# Nanobody design review: a bacterial DUF3892 domain-containing protein

This site on a bacterial DUF3892 domain-containing protein mixes nonpolar side chains with acids and bases across loops, strands and helices. A binder has to cover the greasy patches while leaving the neighboring charges either paired or wet. The structures here are computed, so every effect on binding is a prediction rather than a measurement.

Target sequence: MVSEVGGVFMRYITQIHLEGGALHEHIARLRWKEGNVVGEASCEELVHWVKSGGDARVETRPTDVRIEVIDARPPYLRTKANGVLTDNLLELPRF

Starting nanobody: QVQLVESGGGMVQPGGSLRLSCAASGFTFSDDIMSWVRRAPGKGPEWVSVILPKGRTTSYADSVEGRFTISRDNAKNTLYLQMNSLKPEDTALYYCARHYETEEGPKKYWGQGTQVTVSS

Backbone model:
């Protein structure tokens, strides 16, 4: 689905599922929305999608924060704002 | 240098309560995710609870949820764990842990721990 704002597909992460702990590396699955479409993906699938140029965000004020891949072993996801890693994914509702 | 000093452990009967404290120094406490981890005799480490830097978002292992409460006082550089309705299976060495990022990925620093013994 093409975004009305800029012609860029953007997935907004809305919920996270944690396994084995409660740190960023323990996010195992994520739920997202893209316009009226909702989905659920494993962390590995979303990492691959973001590495392929996908635009994933957490909705916040005044502007959304972008999700980046942290190149650890295994890779995981984290938000980043103004050059600084942030904790917005861990603040999301759990499922 | 970085220090985490746990205190407040001791012996308590089942159903009792304890409040653990962790005094932090040598880093910007208010920037870091903090946690409690425990190690029972003969077992590996088990995460207990996590608290985000601002203190608003907390998470608990299923085994302690509803009985334990994590909190932090960023002005005093202190992490707390209120433990209620203690059970013999809560017997363990409890560690305060700091979580931070390095070029090699996420790292933990933890102190020497404080012993909690729940006698049945």
């Amino acid at each position: 689905m093409v975004s009305e704002v800029g012609g860029v597909f953007m997935r907004y992460i809305t919920q996270i599922h944690l396994e084995g702990g409660a740190l960023h590396e323990h996010i195992a699955r994520l739920r997202w929305k893209e316009g009226n479409v909702v989905g659920e993906a494993s962390c590995e699938e979303l990492v691959h999608w973001v590495k392929s140029g996908g635009d994933a965000r957490v909705e916040t004020r005044p502007t959304d924060v972008r999700i980046e891949v942290i190149d650890a072993r295994p890779p995981y996801l984290r938000t980043k704002a103004n050059g600084v890693l942030t904790d917005n994914l861990l603040e999301l509702p759990r499922f | 240098q970085v220090q985490l000093v746990e205190s407040g452990g001791g012996m308590v009967q089942p159903g009792g309560s304890l409040r653990l404290s962790c005094a932090a120094s040598g880093f910007t406490f208010s920037d870091d995710i903090m946690s409690w981890v425990r190690r029972a005799p003969g077992k590996g480490p088990e995460w207990v609870s996590v608290i985000l830097p601002k203190g608003r978002t907390t998470s608990y292992a299923d085994s302690v949820e509803g009985r334990f409460t994590i909190s932090r006082d960023n002005a005093k550089n202190t992490l707390y764990l209120q433990m209620n309705s203690l059970k013999p299976e809560d017997t363990a060495l409890y560690y305060c842990a700091r979580h931070y990022e390095t070029e090699e990925g996420p790292k933990k620093y933890w102190g020497q721990g404080t012993q909690v013994t729940v006698s049945s």

Numbering is sequential along each chain and follows no antibody scheme. Target residues are always labeled as such; all others are the binder's.

At the start, framework Trp47 rests on target Gly21 and Ala22. CDR2 meets target Ala22, Leu23, Leu90, Glu91 and Arg94, while CDR3 reaches target Leu23, Glu25, Tyr76, Arg78 and Leu85. Each variant is built on, and compared with, the best design so far, called the reference.

## 1. Positions 50 and 57

This variant has alanine in place of Val50 and leucine in place of Thr57, both in CDR2. Val50 sits against target Ala22 and Leu23, while Thr57 grazes target Leu90, Glu91 and Arg94. As a result of these changes, predicted affinity decreases sharply. No reliable binding arrangement emerges. Lost valine packing is a plausible cause, but the pair does not isolate it.

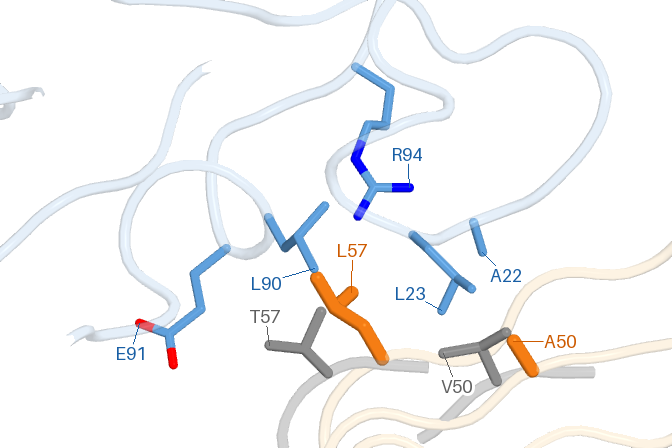
Alanine in place of Val50 and leucine in place of Thr57, with old side chains gray, new ones orange, and target Ala22, Leu23, Leu90, Glu91 and Arg94 blue. The close-ups each come from a single predicted structure, whose polar contacts are dashed; the text follows the consensus of the predictions, so the two can differ.

## 2. Position 101

CDR3 takes methionine in place of Glu101, which hydrogen-bonds to target Tyr76, forms a salt bridge with target Arg78 and touches target Leu85. The prediction classifies this mutant as affinity-enhancing, and it becomes the reference. Methionine keeps only the contact with target Leu85. A flexible nonpolar chain may suit that leucine better than a carboxylate, whose polar bonds might not repay the cost of shedding water.

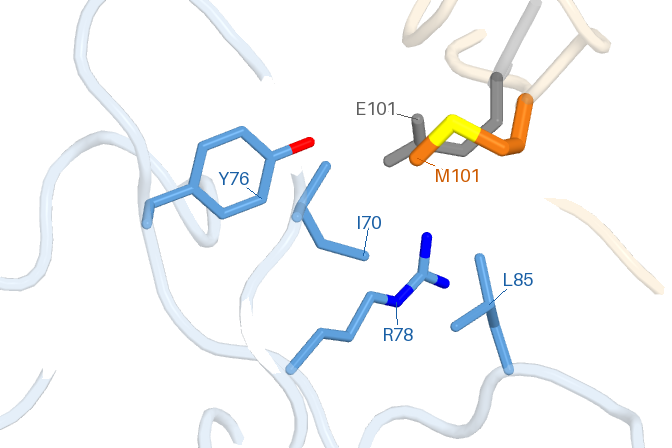
Methionine in place of Glu101, beside target Ile70, Tyr76, Arg78 and Leu85.

## 3. Positions 33 and 59

Here the changes are asparagine in place of Ile33, which leans on target Asp87 from CDR1, and leucine in place of Ser59, which hydrogen-bonds to target Arg94 from CDR2. Basically, the pair pushes predicted binding far downward. The nanobody docks differently, with Asn33 hydrogen-bonded to the backbone of target Glu91 and Leu59 against target Gln15 and Pro93. Either lost contact may have helped set the earlier orientation.

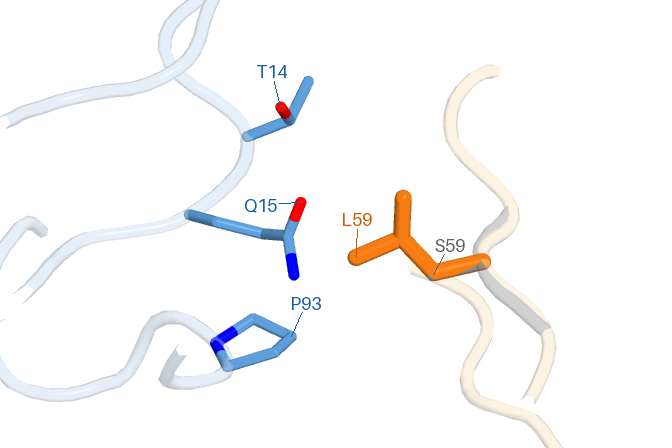
Leucine in place of Ser59 near target Thr14, Gln15 and Pro93, with the old binder overlaid on the new pose.

## 4. Positions 50, 59, 101 and 106

This variant combines threonine in place of both Val50 and Ser59, aspartate in place of Met101 and glutamine in place of Pro106. The CDR2 pair contacts target Ala22, Leu23 and Arg94; the CDR3 pair touches target Leu85 and Tyr76. I'd call the set a heavy loser for predicted binding. Its placement on the target is uncertain. Making several nonpolar contacts more polar may be costly, though no single change can be blamed.

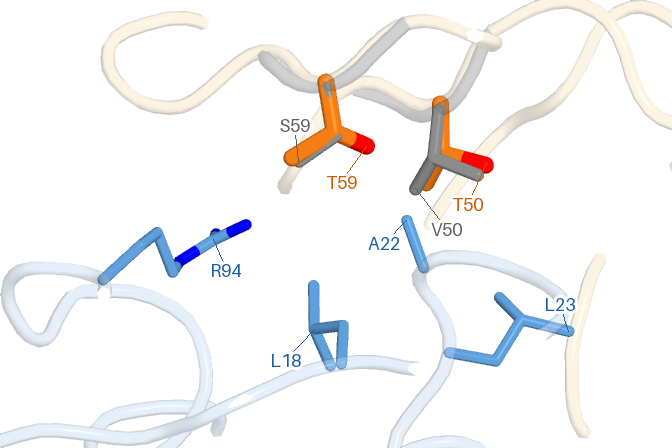
Threonines in place of Val50 and Ser59, overlaid on the earlier pose near target Leu18, Ala22, Leu23 and Arg94.

## 5. Position 102

The change is glycine in place of Thr102, a CDR3 residue with no lasting target contact. Modeling places the variant far below the reference and finds no dependable complex. Lost contacts cannot explain this. Glycine frees the backbone, which may unsettle the loop in this particular sequence.

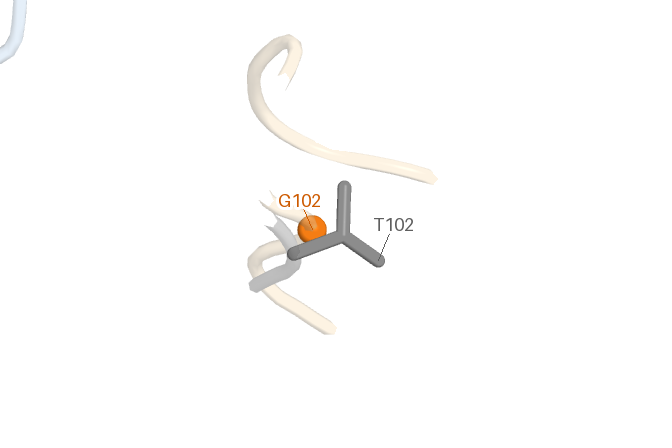
Glycine in place of Thr102, overlaid on the earlier pose, with no target residue close enough to draw.

## 6. Position 50

Alanine in place of Val50 now appears alone, shortening the side chain that meets target Ala22 and Leu23. Against the reference, this is predicted to leave a much poorer binder. No convincing docking remains. Valine's two methyl groups probably fill space against the target loop that alanine cannot reach.

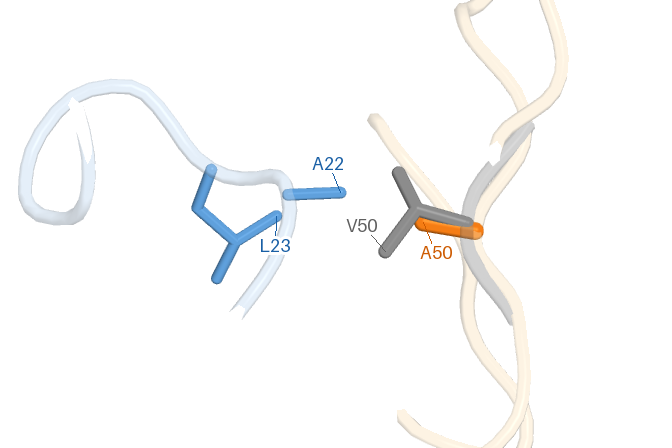
Alanine in place of Val50, facing target Ala22 and Leu23.

## 7. Position 99

CDR3 receives tyrosine in place of His99, which lies against target Leu23. As a result, computed affinity decreases greatly. The model cannot settle on a pose, so the new contacts are unknown. The longer phenolic side chain may not fit where the compact imidazole does.

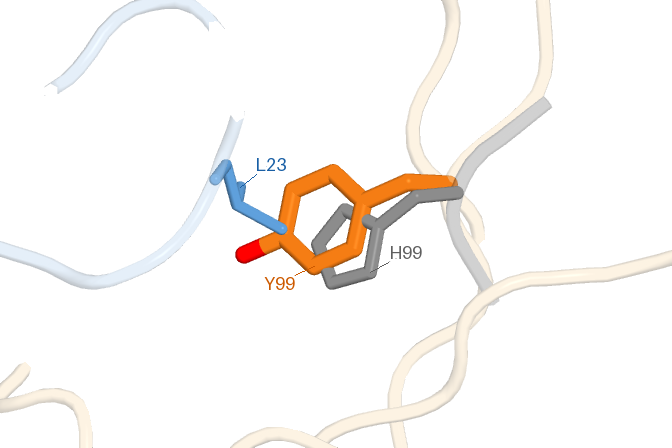
Tyrosine in place of His99, overlaid on the earlier pose beside target Leu23.

## 8. Position 59

This variant has proline in place of Ser59, the hydrogen-bond partner of target Arg94. The mutant's predicted classification is strongly affinity-reducing. No trustworthy interface results. Proline lacks both the hydroxyl and the backbone amide hydrogen, so it could remove that bond and distort the local structure too.

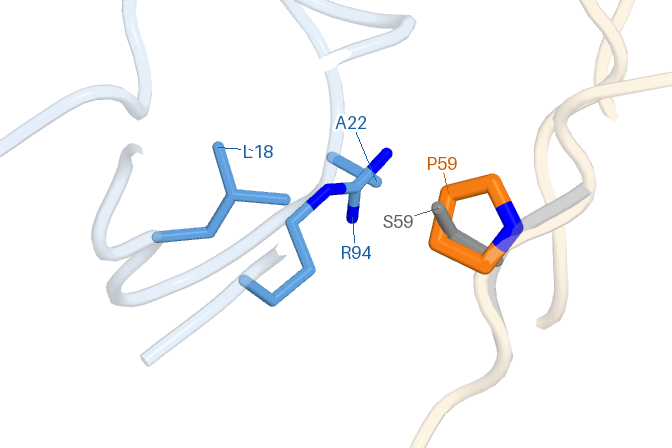
Proline in place of Ser59, overlaid on the earlier pose near target Leu18, Ala22 and Arg94.

## 9. Positions 56 and 108

Lysine in place of Arg56 in CDR2 accompanies glutamate in place of Lys108 in CDR3. Neither old residue consistently touches the target. Basically, the pair pushes modeled binding upward, and both changes join Met101 in the reference. Lys56 still makes no regular contact, while Glu108 lies near target Glu25, where like charges should repel. The contacts do not explain the gain.

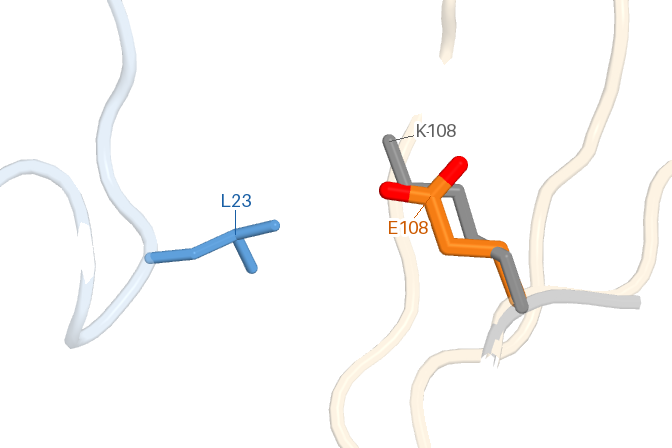
Glutamate in place of Lys108, shown with target Leu23.

## 10. Positions 52, 57, 99 and 101

The changes are phenylalanine in place of both Leu52 and Met101, valine in place of Thr57 and leucine in place of His99. Leu52 meets target Leu90, which Thr57 also skims; His99 and Met101 cover target Leu23 and Leu85. I'd call this a loser for computed binding by a wide margin.

The binder shifts: Phe52 meets target Thr14, Glu59 and Leu92, Val57 meets target Tyr12 and Glu59, and Leu99 and Phe101 meet target Pro93 and Glu91, respectively. The greasier surface apparently no longer matches the original site.

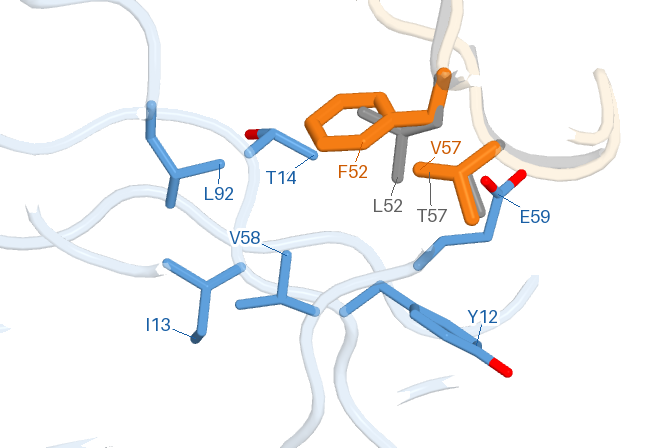
Phenylalanine in place of Leu52 and valine in place of Thr57 near target Tyr12, Thr14, Glu59 and Leu92, with the old binder overlaid on the new pose.

## 11. Positions 57 and 101

Phenylalanine in place of Thr57 comes with leucine in place of Met101. The threonine brushes target Leu90, Glu91 and Arg94, and the methionine rests on target Leu85. The prediction places this variant below the reference. Phe57 lies against target Glu91, and Leu101 contacts target Ile70 instead of target Leu85. Branched leucine may lack methionine's reach, although the new ring could equally be responsible.

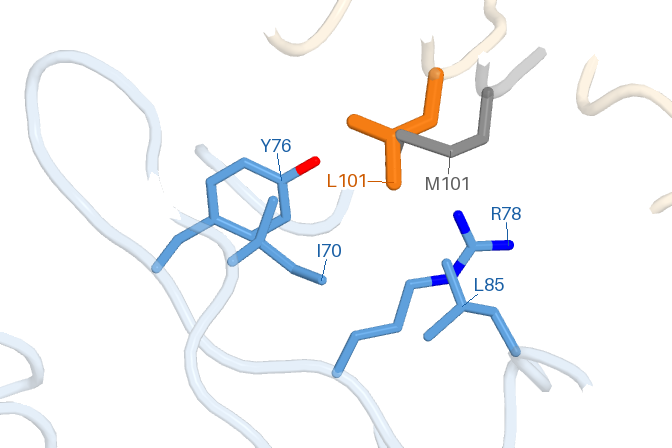
Leucine in place of Met101, among target Ile70, Tyr76, Arg78 and Leu85.

## 12. Positions 101 and 106

CDR3 takes tyrosine in place of Met101 and serine in place of Pro106, which touch target Leu85 and Tyr76, respectively. Against the reference, the result is predicted to be a far poorer binder. Yet Tyr101 hydrogen-bonds to target His24 and presses on target His24, Tyr76 and Arg78, while Ser106 hydrogen-bonds to target Glu25. These bonds may not compensate for losing the packing on target Leu85 or proline's stiffness.

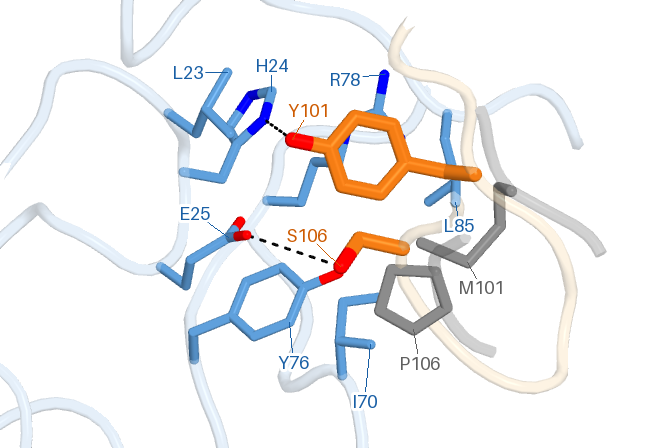
Tyrosine in place of Met101 and serine in place of Pro106, near target His24, Glu25, Tyr76, Arg78 and Leu85.

## 13. Positions 33, 52, 106 and 108

This variant has leucine in place of Ile33, histidine in place of Leu52, isoleucine in place of Pro106 and aspartate in place of Glu108. In order, the old residues touch target Asp87, Leu90 and Tyr76 and lie near target Glu25. As a result of the changes, expected affinity decreases steeply. No credible complex is found. Reshaping all three loops may spoil the fit, but the individual effects are unresolved.

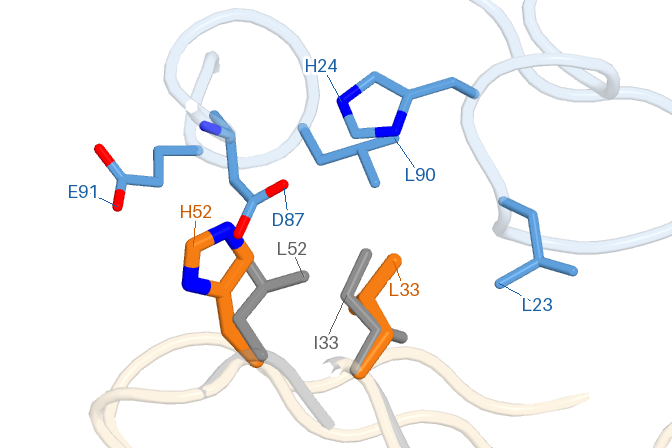
Leucine in place of Ile33 and histidine in place of Leu52, overlaid on the earlier pose near target Asp87, Leu90 and Glu91.

## 14. Positions 50 and 106

Leucine in place of Val50 is paired with valine in place of Pro106. Val50 contacts target Ala22 and Leu23, and Pro106 contacts target Tyr76. Computation classifies the mutant as severely affinity-reducing, with no well-defined docking. Both replacements are nonpolar, which points to shape: leucine may crowd the target loop, or valine may alter CDR3.

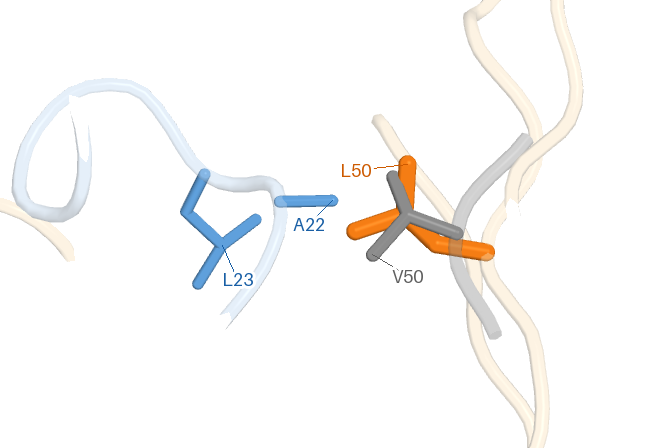
Leucine in place of Val50, next to target Ala22 and Leu23.

## 15. Positions 30, 31, 106 and 108

CDR1 takes arginine in place of Ser30 and asparagine in place of Asp31, neither a regular contact. CDR3 takes aspartate in place of Pro106, which rests on target Tyr76, and lysine in place of Glu108, near target Glu25. Basically, the set pushes predicted binding downward.

Lys108 forms a salt bridge with target Glu25, but Asp106 sits near that same acid. Glu103 gains a backbone-to-backbone hydrogen bond with target Asp71 and a salt bridge with target Lys80, while Met101 leaves target Leu85 for target Arg78. Repulsion and lost packing may outweigh the new pairings.

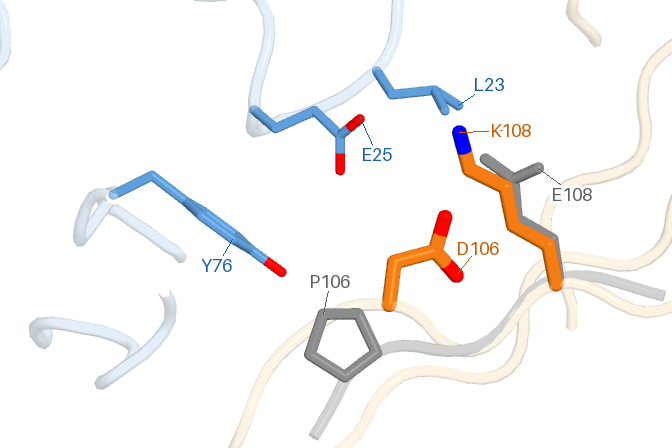
Aspartate in place of Pro106 and lysine in place of Glu108, near target Leu23, Glu25 and Tyr76.

## 16. Positions 57 and 59

CDR2 has tyrosine in place of Thr57, which skims target Leu90, Glu91 and Arg94, and glutamate in place of Ser59, which hydrogen-bonds to that arginine. I'd call the pair a big loser for modeled binding. Tyr57 rests on target Glu91; Glu59 touches target Leu18 and Ala22 and forms a salt bridge with target Arg94. Trp47 also gains a hydrogen bond to the backbone of target Gly20. These contacts leave the loss unexplained, though crowding or partial burial of a charge could contribute.

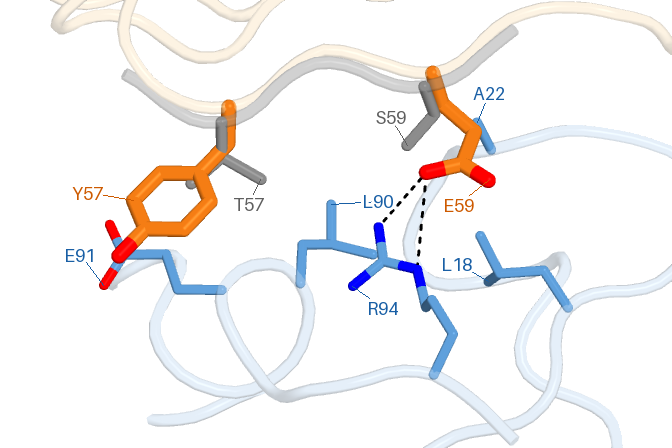
Tyrosine in place of Thr57 and glutamate in place of Ser59, with target Leu18, Ala22, Leu90, Glu91 and Arg94.

## 17. Position 106

The sole change is aspartate in place of Pro106, whose ring lies on target Tyr76. Computation places it below the reference. Asp106 forms a salt bridge with target Arg78 and hydrogen-bonds through its backbone to target Tyr76, but approaches target Glu25. Met101 adds contact with target Arg78. In this loop sequence, charge repulsion or the loss of proline may cost more than those interactions return.

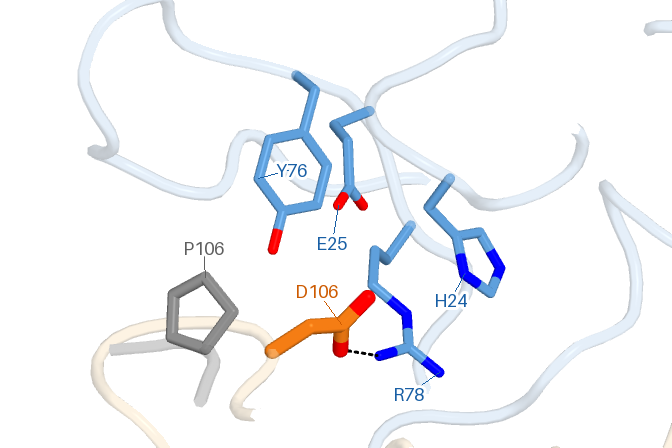
Aspartate in place of Pro106, near target His24, Glu25, Tyr76 and Arg78.

## 18. Position 30

CDR1 receives arginine in place of Ser30, which has no persistent target contact. Against the reference, this is predicted to leave binding essentially unchanged, and it is not carried forward. Arginine finds no stable partner either, so it probably stays in solvent.

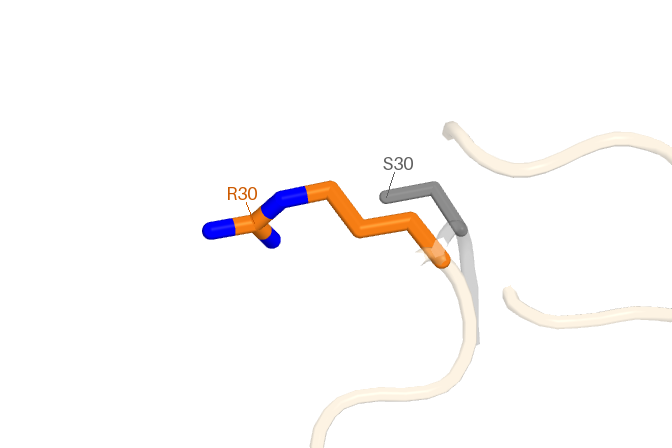
Arginine in place of Ser30, with no target residue near enough to show.

## 19. Positions 31, 100, 102 and 106

This variant combines asparagine in place of Asp31, glutamate in place of Tyr100, glycine in place of Thr102 and aspartate in place of Pro106. Of the old residues, only Pro106 holds a steady contact, with target Tyr76. As a result of these changes, predicted affinity increases, and the variant becomes the reference.

Asp106 forms a salt bridge with target Arg78, this time without a close approach to target Glu25. Gly102 grazes target Ile70 and Leu85; Asn31 and Glu100 make no lasting contact. Glu103 gains a backbone-to-backbone hydrogen bond with target Asp71 and a salt bridge with target Lys80, despite nearing target Glu68.

Gly102 and Asp106 each lower predicted binding as single changes. Together they may let CDR3 adopt a better-fitting shape, but Asn31 and Glu100 could also contribute.

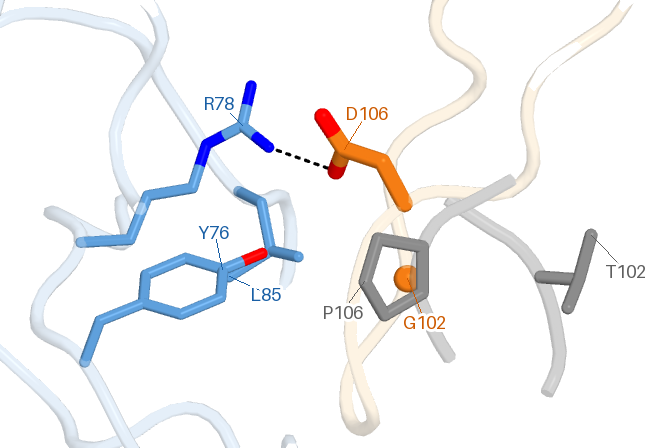
Aspartate in place of Pro106 and glycine in place of Thr102, with target Tyr76, Arg78 and Leu85.

## The resulting design

Variant 19 is the best overall and is predicted to bind far better than the start, with a confidently modeled interface. It carries Asn31, Lys56, Glu100, Met101, Gly102, Asp106 and Glu108.

Final sequence: QVQLVESGGGMVQPGGSLRLSCAASGFTFSNDIMSWVRRAPGKGPEWVSVILPKGKTTSYADSVEGRFTISRDNAKNTLYLQMNSLKPEDTALYYCARHEMGEEGDKEYWGQGTQVTVSS

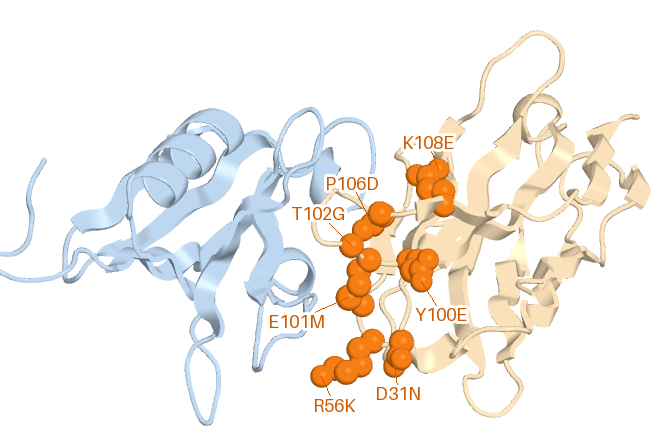
The final complex, with the target pale blue, the binder pale orange and side chains that differ from the start as orange spheres.

## What this target wants

The predictions favor keeping the original packing: Trp47, Val50 and His99 around the target loop from Gly20 to Leu23, Ile33 and Pro53 on target Asp87, and Leu52 on target Leu90 and Glu91. They also favor small, polar Ser59 opposite target Arg94. Single changes support valine over alanine at 50, histidine over tyrosine at 99 and serine over proline at 59; the others here are untested individually.

In CDR3, they favor flexible, nonpolar methionine at 101 against target Leu85 and Arg78. Acids at 103 and 106 pair with target Lys80 and Arg78, but Asp106 is favored only in the set with Asn31, Glu100 and Gly102, which is best kept together.

They argue against resizing the side chains around target Leu23 and, less firmly, against bulk at 57 or 59, tried only in combinations. Above all, avoid choosing a change merely because it adds a hydrogen bond or salt bridge: here such bonds often accompany weaker predicted binding.